Recognition of PqqD by a nanobody

The target was PqqD, a pyrroloquinoline quinone biosynthesis protein from Alphaproteobacteria. Its site combined a helical face, where hydrophobic side chains lay among charged and polar ones, with neighbouring strands and an arginine-bearing loop.

Target sequence: MIGATSQPRLARGVRLQADRVRGGFNLLAPEHVLRVNASSVAILDLCDGQRSLDQIVDQLATNYAIDRDRIERDARALLDDLVARRMVEA

Starting nanobody: QLQLVESGGGLVQAGGSLRLSCTASGFTLYMGWFRQGPGKEREFVASILLMWDKTYYADSVKGRFTISRDNAKNTLYLQMNSLKSEDTAVYYCAASRFSGGKFVGDFDYWGKGTRVTVSS

In silico complex, binder last:
Amino acid sequence: MIGATSQPRLARGVRLQADRVRGGFNLLAPEHVLRVNASSVAILDLCDGQRSLDQIVDQLATNYAIDRDRIERDARALLDDLVARRMVEA
Amino acid sequence: QLQLVESGGGLVQAGGSLRLSCTASGFTLYMGWFRQGPGKEREFVASILLMWDKTYYADSVKGRFTISRDNAKNTLYLQMNSLKSEDTAVYYCAASRFSGGKFVGDFDYWGKGTRVTVSS
Repeated sequence: MIGATSQPRLARGVRLQADRVRGGFNLLAPEHVLRVNASSVAILDLCDGQRSLDQIVDQLATNYAIDRDRIERDARALLDDLVARRMVEA
Repeated sequence: QLQLVESGGGLVQAGGSLRLSCTASGFTLYMGWFRQGPGKEREFVASILLMWDKTYYADSVKGRFTISRDNAKNTLYLQMNSLKSEDTAVYYCAASRFSGGKFVGDFDYWGKGTRVTVSS
């Protein structure tokens, strides 16, 4: 389970790539591709292995007029799922 | 409900320029332009991820089209230069808002479109 002090990053061999044919974004892993929405991209762009989850959520809350508790729940849900898929390390 | 209203379409000569505008009625996270030519499927043109002002372009328009935004006016622009007959299409503005980090949908909101005709 990712916690407030966790420092998430994309796993080795995983990258985020814009889809220049259909629009939107894909999360590319060595053996599969996962379609991700713009909210997921906003979170993952901050996952640099240096920012804590708390810092990621603070940055998103500062940049958007969205309730911080909502952003935190959504970021935890996304990142926990991607850790389970071995696409994010924390 | 987010509403998107496009403007700026019209008739233009090949080699000419045109600027499209799209005004959003509220906050957006990710915006883009799509187009649908006669008898063709709708295709991606350009998008912008507003948090970092990251821009993305289809190969067919890269170097000729520029997407930009005026945050104060909640308005998305598409500057189209060096227009070709194959750019003839209805151009649609599209947007998404923060949707909780789910793996659904690229764009949830669409305008009604503005027609661009490029004549020889």

All structures and binding outcomes were computed, with no laboratory measurement. Numbering runs sequentially along each chain, without an antibody scheme. Each candidate was made from the best nanobody so far, called the template, and compared with it.

With Tyr56→Lys/Phe107→Ile, the candidate was predicted to fall far short of the template. Binder Tyr56 had packed against target Ala18 and Phe25, while binder Phe107 only grazed target Gly24. The mutant could not be placed reliably. Losing the tyrosine's packing was a plausible cause, though the two mutations were not separated.

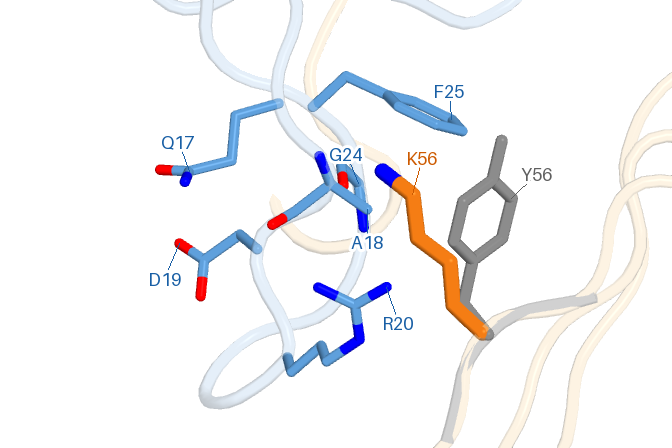
Tyr56→Lys laid onto the template's pose near target Ala18 and Phe25, with the old side chain gray, the new orange and target residues blue. Dashes in these pictures mark polar contacts in a single prediction; the description keeps to bonds found in a majority of the models.

Ser99→Asn/Lys102→His amounted to a neutral change in predicted binding. Binder Asn99 preserved the serine's hydrogen bonds to target Asn37 and Ser39. Binder His102 added bonds to target Ser40 and Asp81 and packed against target Leu78, which binder Phe103 released. The added contacts brought no evident benefit, and the template was kept.

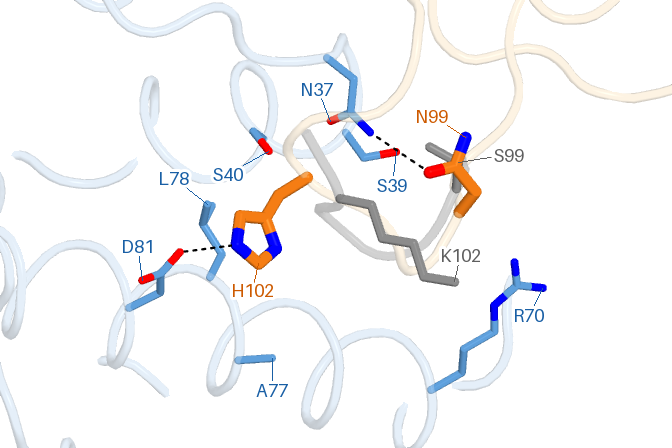
Ser99→Asn and Lys102→His beside target Asn37, Ser39, Leu78 and Asp81.

The Lys54→Glu/Phe103→Trp candidate was modelled as a worse binder than the template. Binder Lys54 had formed a salt bridge with target Asp45, and glutamate put a like charge there instead. Binder Trp103 shifted toward target Ser39, Ile43 and Asp74, leaving the phenylalanine's contacts with target Leu34, Asp81 and Leu82. Charge repulsion was the simpler explanation, but either mutation could have contributed.

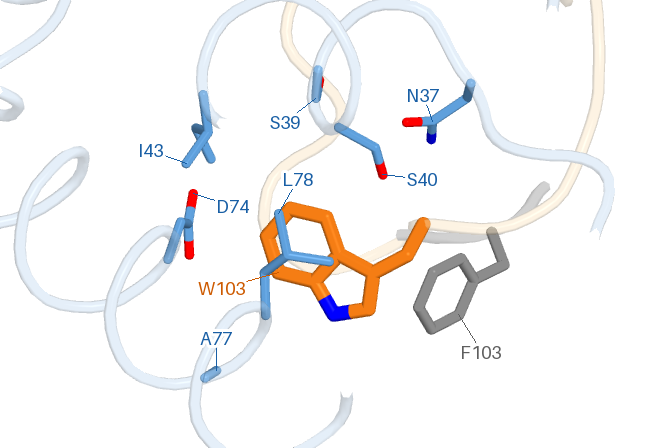
Phe103→Trp among target Ser39, Ile43, Asp74 and Leu78.

The binder received Lys54→Gln/Ser99→Thr, and predicted binding declined. Neutral glutamine gave up the salt bridge to target Asp45 and found no lasting partner. Threonine kept the backbone hydrogen bond to target Ser39 but lost the bond to target Asn37. Together with the preceding candidate, this suggested that the positive charge at binder position 54 was useful.

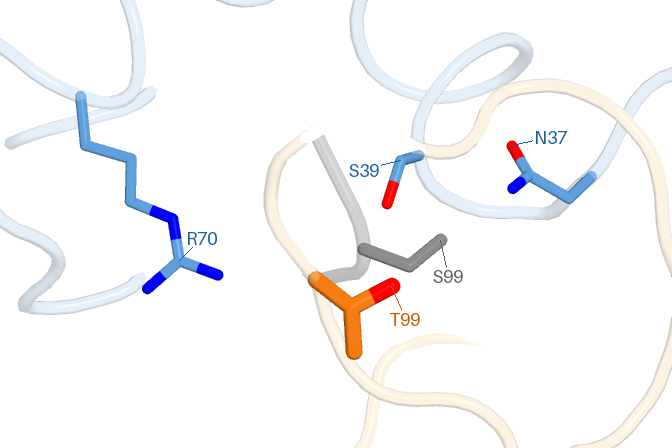
Ser99→Thr beside target Asn37, Ser39 and Arg70.

The outcome of Gly100→Arg/Lys102→Arg/Phe103→Gly/Val104→Ser was a large loss of predicted binding. Binder Phe103 had rested against target Leu34, Leu78, Asp81 and Leu82, whereas binder Gly100 and Val104 made only glancing contact. No dependable pose emerged. Removing the ring and relocating a flexible glycine may have reshaped this binder loop.

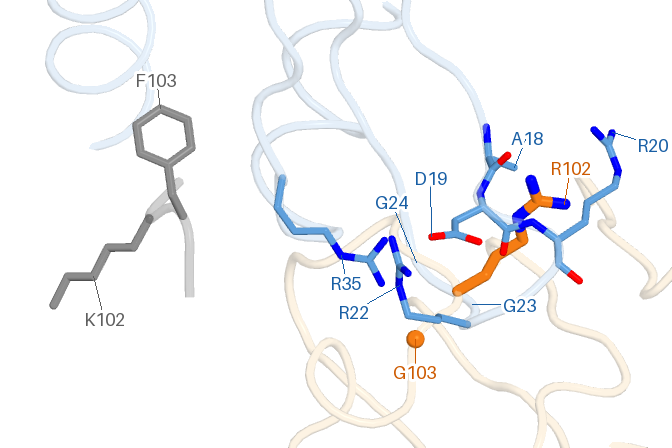
Phe103→Gly and Lys102→Arg laid onto the template's pose, with target Arg20, Arg22 and Arg35.

The Leu50→Ile/Tyr56→Asn candidate was predicted to perform better than the template, and replaced it. Binder Asn56 kept contact with target Ala18, exchanged target Phe25 for Arg20, and hydrogen-bonded to the backbone of target Asp19. Binder Lys54 took up packing against target Phe25, and binder Phe44 reached target Val21. The small amide apparently suited the exposed backbone, although Ile50, without a stable target contact, could have helped indirectly.

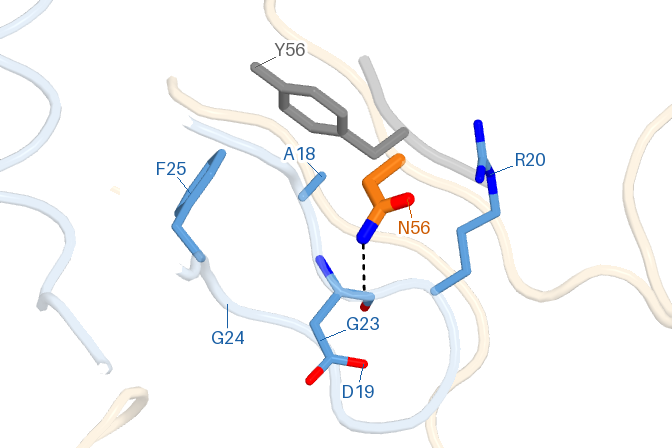
Tyr56→Asn beside target Ala18, Asp19, Arg20 and Phe25.

With Phe98→Arg/Asp106→Glu, the candidate greatly underperformed the template in prediction. Binder Phe98 had occupied a largely hydrophobic patch around target Ile43, Ile66 and Ile71, and binder Asp106 had paired with target Arg35. The mutant's placement was uncertain. Arginine was probably ill suited to the isoleucines, while the longer glutamate may have strained the salt bridge.

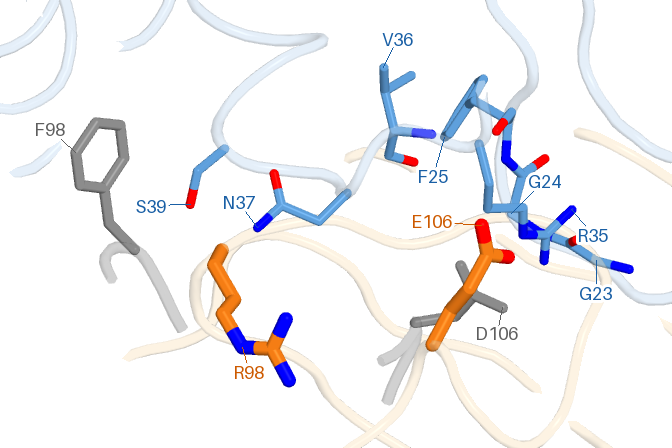
Phe98→Arg and Asp106→Glu laid onto the template's pose, with target Arg35, Asn37 and Ser39.

Asn56→Tyr/Gly100→Arg counted as a downgrade to predicted binding. Tyrosine recovered target Phe25 but surrendered the hydrogen bond to target Asp19 and the packing against target Arg20. Binder Arg100 lay against target Asp74, yet also brought its positive charge near target Arg70. Repulsion there may have added to any cost of the reversion.

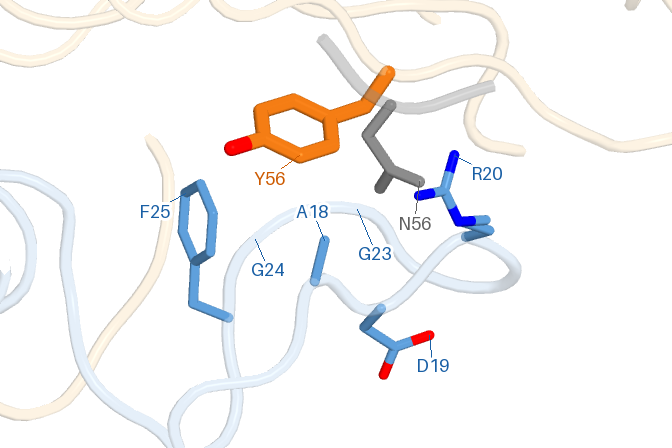
Asn56→Tyr beside target Ala18, Asp19, Arg20 and Phe25.

The Phe27→Ile/Phe98→Trp candidate was modelled as a better binder and became the template. Binder Trp98 retained the isoleucine patch, extended to target Leu60 and Tyr64, and hydrogen-bonded to target Asp74. Binder Gly100 gained a backbone bond to target Ser39, while binder Ile27 lost most of the packing against target Tyr64. The indole, broader than a phenyl ring and able to donate a hydrogen bond, was the likelier source of the gain.

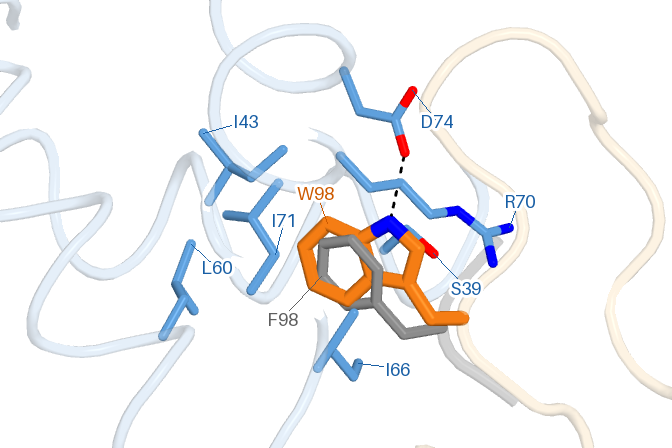
Phe98→Trp among target Ile43, Leu60, Ile66, Ile71 and Asp74.

The binder received Ile27→Trp/Leu49→Tyr/Trp98→Tyr/Gly105→Asn, and predicted binding declined steeply. Binder Tyr98 still bonded to target Asp74 but no longer reached target Ile43, Leu60, Tyr64 or Ile71, and binder Ser99 and Gly100 lost hydrogen bonds. New packing by binder Trp27 and Tyr49 did not compensate, and binder Asn105 stayed out of contact. The bond to target Asp74 seemed insufficient without the surrounding hydrophobic fit.

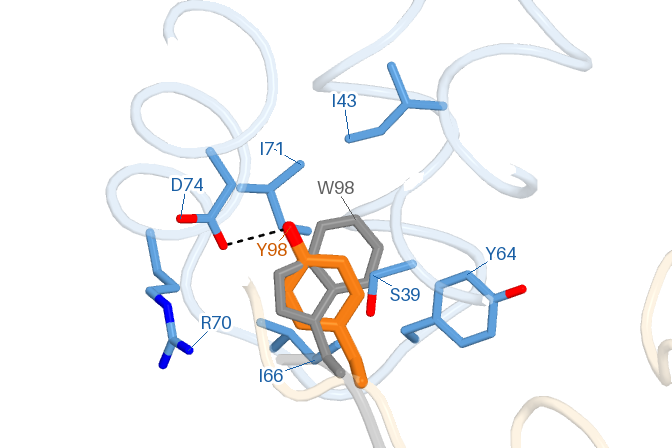
Trp98→Tyr among target Ile43, Tyr64, Ile66, Ile71 and Asp74.

The result of Leu29→Phe/Tyr30→Arg/Met51→Gly/Trp98→Leu was a large loss of computed binding. The nanobody adopted a different pose, with its Leu98 against target Asp45, away from the isoleucines. Binder Arg30 lost the tyrosine's hold on target Gly24, Phe25 and Ala38, and binder Phe29 and Gly51 merely brushed the surface. Too many anchors had probably been altered at once.

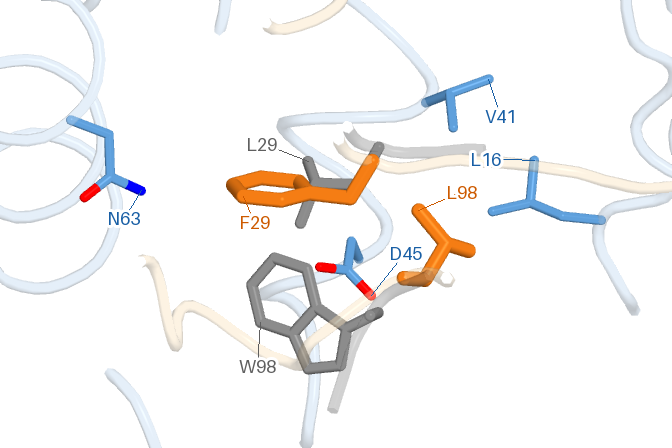
Trp98→Leu and Leu29→Phe, with the template laid onto the new pose near target Asp45 and Asn63.

The Leu29→Phe/Tyr30→Trp candidate was predicted to perform far worse than the template. Binder Phe29 kept the leucine's contacts and added target Ala42, but binder Trp30 lost both the hydrogen bond to the target's Gly24 backbone and the packing against its Phe25. Binder Leu49, Trp52 and Asn56 also shed contacts, suggesting that the larger rings disturbed the wider fit.

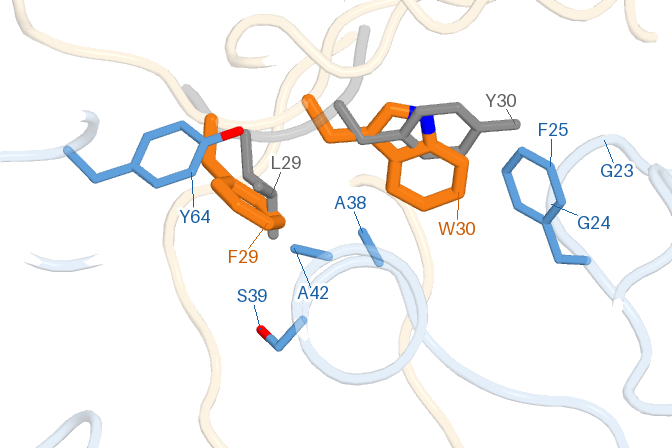
Leu29→Phe and Tyr30→Trp beside target Gly24, Phe25, Ala38 and Tyr64.

With Ile27→Phe/Thr28→Pro/Met51→Val/Asn56→Tyr, the candidate outperformed the template in prediction, and all four mutations were carried forward. Binder Val51 kept only target Asn63 among the methionine's partners, but neighbouring binder Trp52 gained packing against target Gln59 and Asn63 and a hydrogen bond to the target's Ala42 backbone. The shorter valine may have let that ring settle. Binder Phe27 made a backbone bond to target Tyr64, which binder Pro28 only skimmed, and binder Tyr56 returned to target Phe25. No single mutation could be credited.

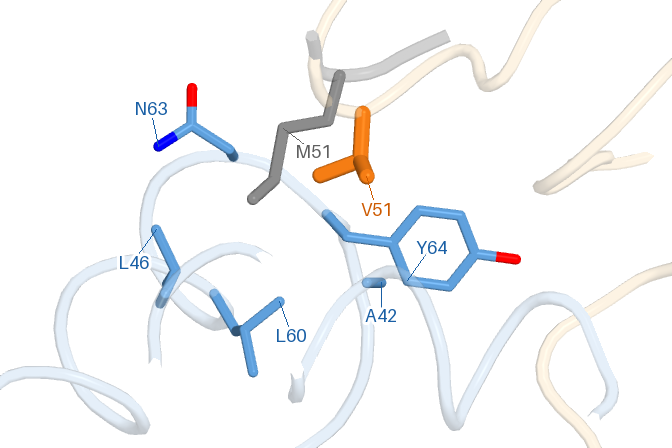
Met51→Val near target Ala42, Leu60, Asn63 and Tyr64.

Leu29→Phe/Tyr30→Arg/Trp98→Leu/Phe103→Gly represented a severe downgrade to predicted binding. No trustworthy pose was obtained. Binder Phe103 had scarcely engaged the target in this template, so the likelier costs included losing Tyr30 from the target's strands and Trp98 from its helical face.

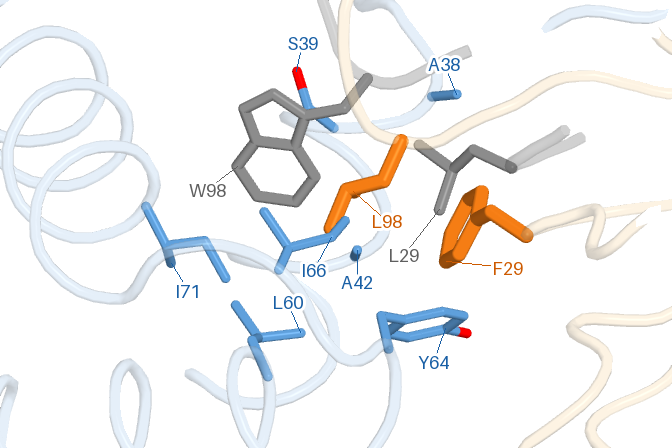
Trp98→Leu and Leu29→Phe with target Ala38, Ser39, Tyr64 and Ile66.

The Phe27→Thr/Tyr30→Trp/Leu49→Phe/Ser99→Thr candidate was modelled as a much worse binder than the template. Binder Trp30 and Phe49 both gained packing against target Val41. However, binder positions 27, 30, 52 and 99 lost hydrogen bonds to target Tyr64, Gly24, Ala42 and Ser39, respectively. Added bulk appeared to be a poor substitute for those directional interactions.

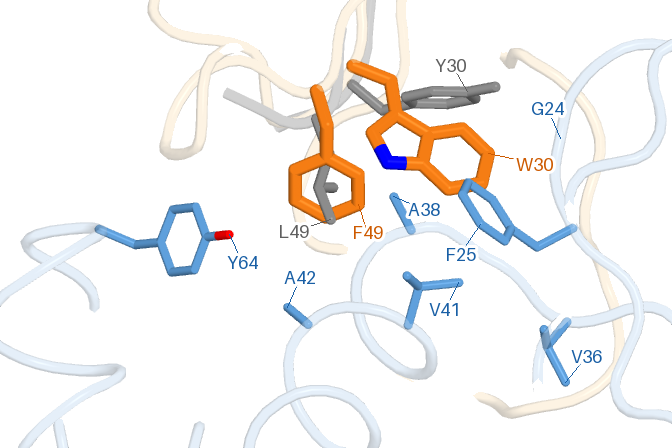
Tyr30→Trp and Leu49→Phe beside target Gly24, Phe25, Val41 and Ala42.

The binder received Leu29→Phe/Trp98→Gly, and predicted binding fell sharply. Glycine offered only a backbone bond to target Ser39 in place of the indole's extensive packing and its bond to target Asp74. Binder Phe27 and Ser99 also lost their hydrogen bonds. Since binder Phe29 retained the leucine's partners, the vacated hydrophobic patch was the more evident cause.

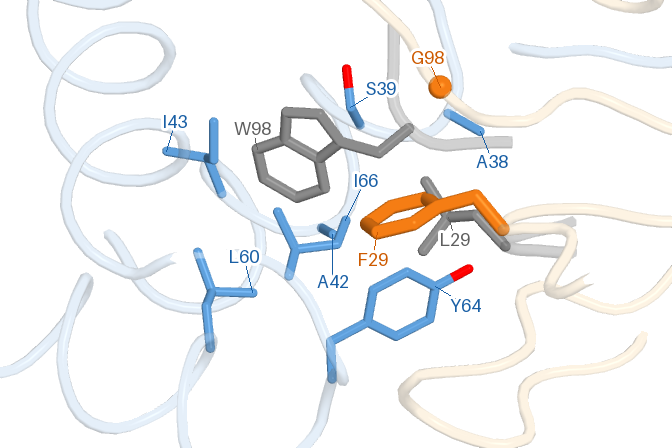
Trp98→Gly and Leu29→Phe with target Ser39, Ile43, Leu60 and Tyr64.

The outcome of Pro28→Met/Leu29→Trp/Tyr30→Met/Lys102→Trp was a large loss of expected binding. Binder Trp29 left target Ala38 and Ser39 and reached target Leu60, perhaps displacing binder Trp98, which lost that contact. Binder Met30 lacked the tyrosine's bond to target Gly24, and binder Met28 found no partner. New packing by binder Trp102 against target Asp74, Ala77 and Leu78 did not make up the difference.

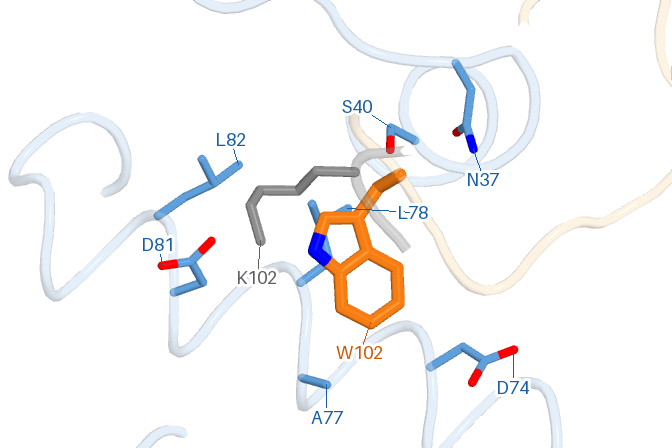
Lys102→Trp beside target Asn37, Asp74, Ala77 and Leu78.

The Gly100→Arg/Phe103→Gly candidate was predicted to perform far worse than the template. Binder Gly100 had made a backbone bond to target Ser39, while binder Phe103 lay at the margin of the interface. The mutant had no reliable pose, and these modest contacts did not explain so large a loss. An altered loop shape or repulsion from target Arg70 remained possible.

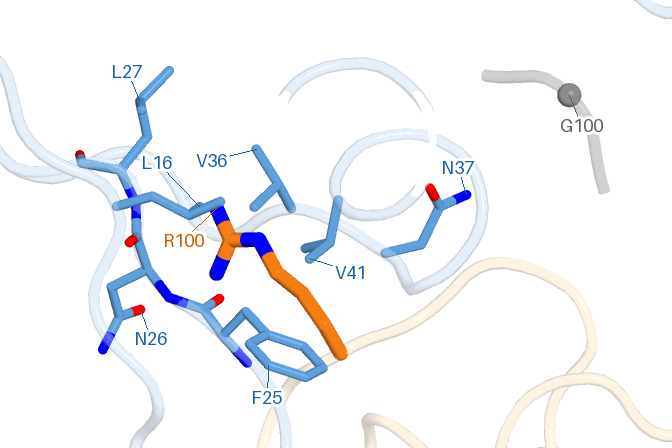
Gly100→Arg laid onto the template's pose, with target Phe25, Val36, Asn37 and Val41.

With Val51→Pro/Phe103→Leu, the candidate roughly matched the template in predicted binding and was not adopted. Proline exchanged target Asn63 for Tyr64, and leucine packed against target Val36, Leu78 and Leu82 while bonding through its backbone to target Asn37. Binder Trp98 and Ser99 lost bonds to target Tyr64 and Asn37, respectively, so gains and losses may have cancelled.

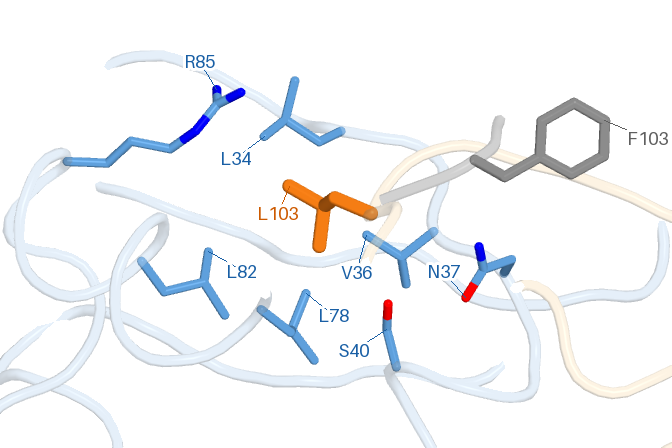
Phe103→Leu, with the template laid onto the new pose near target Val36, Leu78 and Leu82.

The best design overall was the Ile27→Phe/Thr28→Pro/Met51→Val/Asn56→Tyr candidate. Because two of those mutations restored original residues, it differed from the start by Thr28→Pro/Leu50→Ile/Met51→Val/Phe98→Trp. Its predicted binding was far better than the start's, and its interface was modelled with confidence.

Final nanobody: QLQLVESGGGLVQAGGSLRLSCTASGFPLYMGWFRQGPGKEREFVASILIVWDKTYYADSVKGRFTISRDNAKNTLYLQMNSLKSEDTAVYYCAASRWSGGKFVGDFDYWGKGTRVTVSS

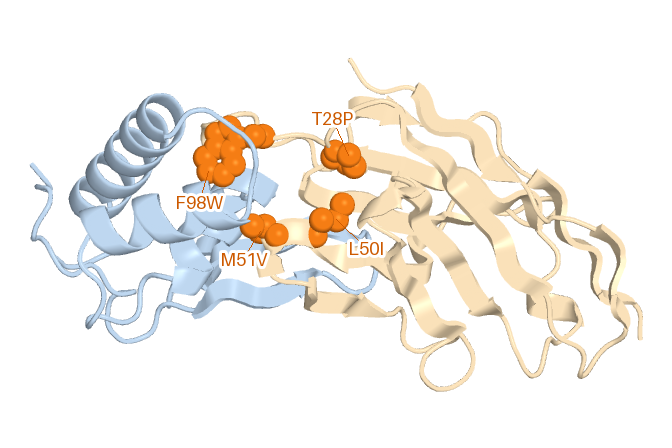
The final complex, with the target pale blue, the binder pale orange and side chains that differ from the start as orange spheres.

The predictions favoured a binder that spanned the helices and strands with aromatic residues able to both pack and hydrogen-bond. Binder Trp98 covered the patch around target Ile43, Ile66 and Ile71 while bonding to target Asp74, and binder Trp52 and Tyr30 bonded to the target backbone at Ala42 and Gly24. Around them, the preferred binder had a moderately sized Leu29, a compact residue at 51, Phe44 against the target's arginine-bearing loop, and tyrosine or asparagine at 56. Serine or asparagine at binder position 99, followed by glycine, suited target Asn37 and Ser39, while binder Lys54 and Asp106 complemented target Asp45 and Arg35.

The predictions disfavoured binders with aromatic bulk at 29, replacements for Tyr30, no positive charge at 54, a small or charged residue at 98, arginine at 100 or glycine at 103. Because mutations always came in groups, these preferences remained inferences. Across the series, extra packing at the margins did not rescue predicted binding once the central anchors were disturbed.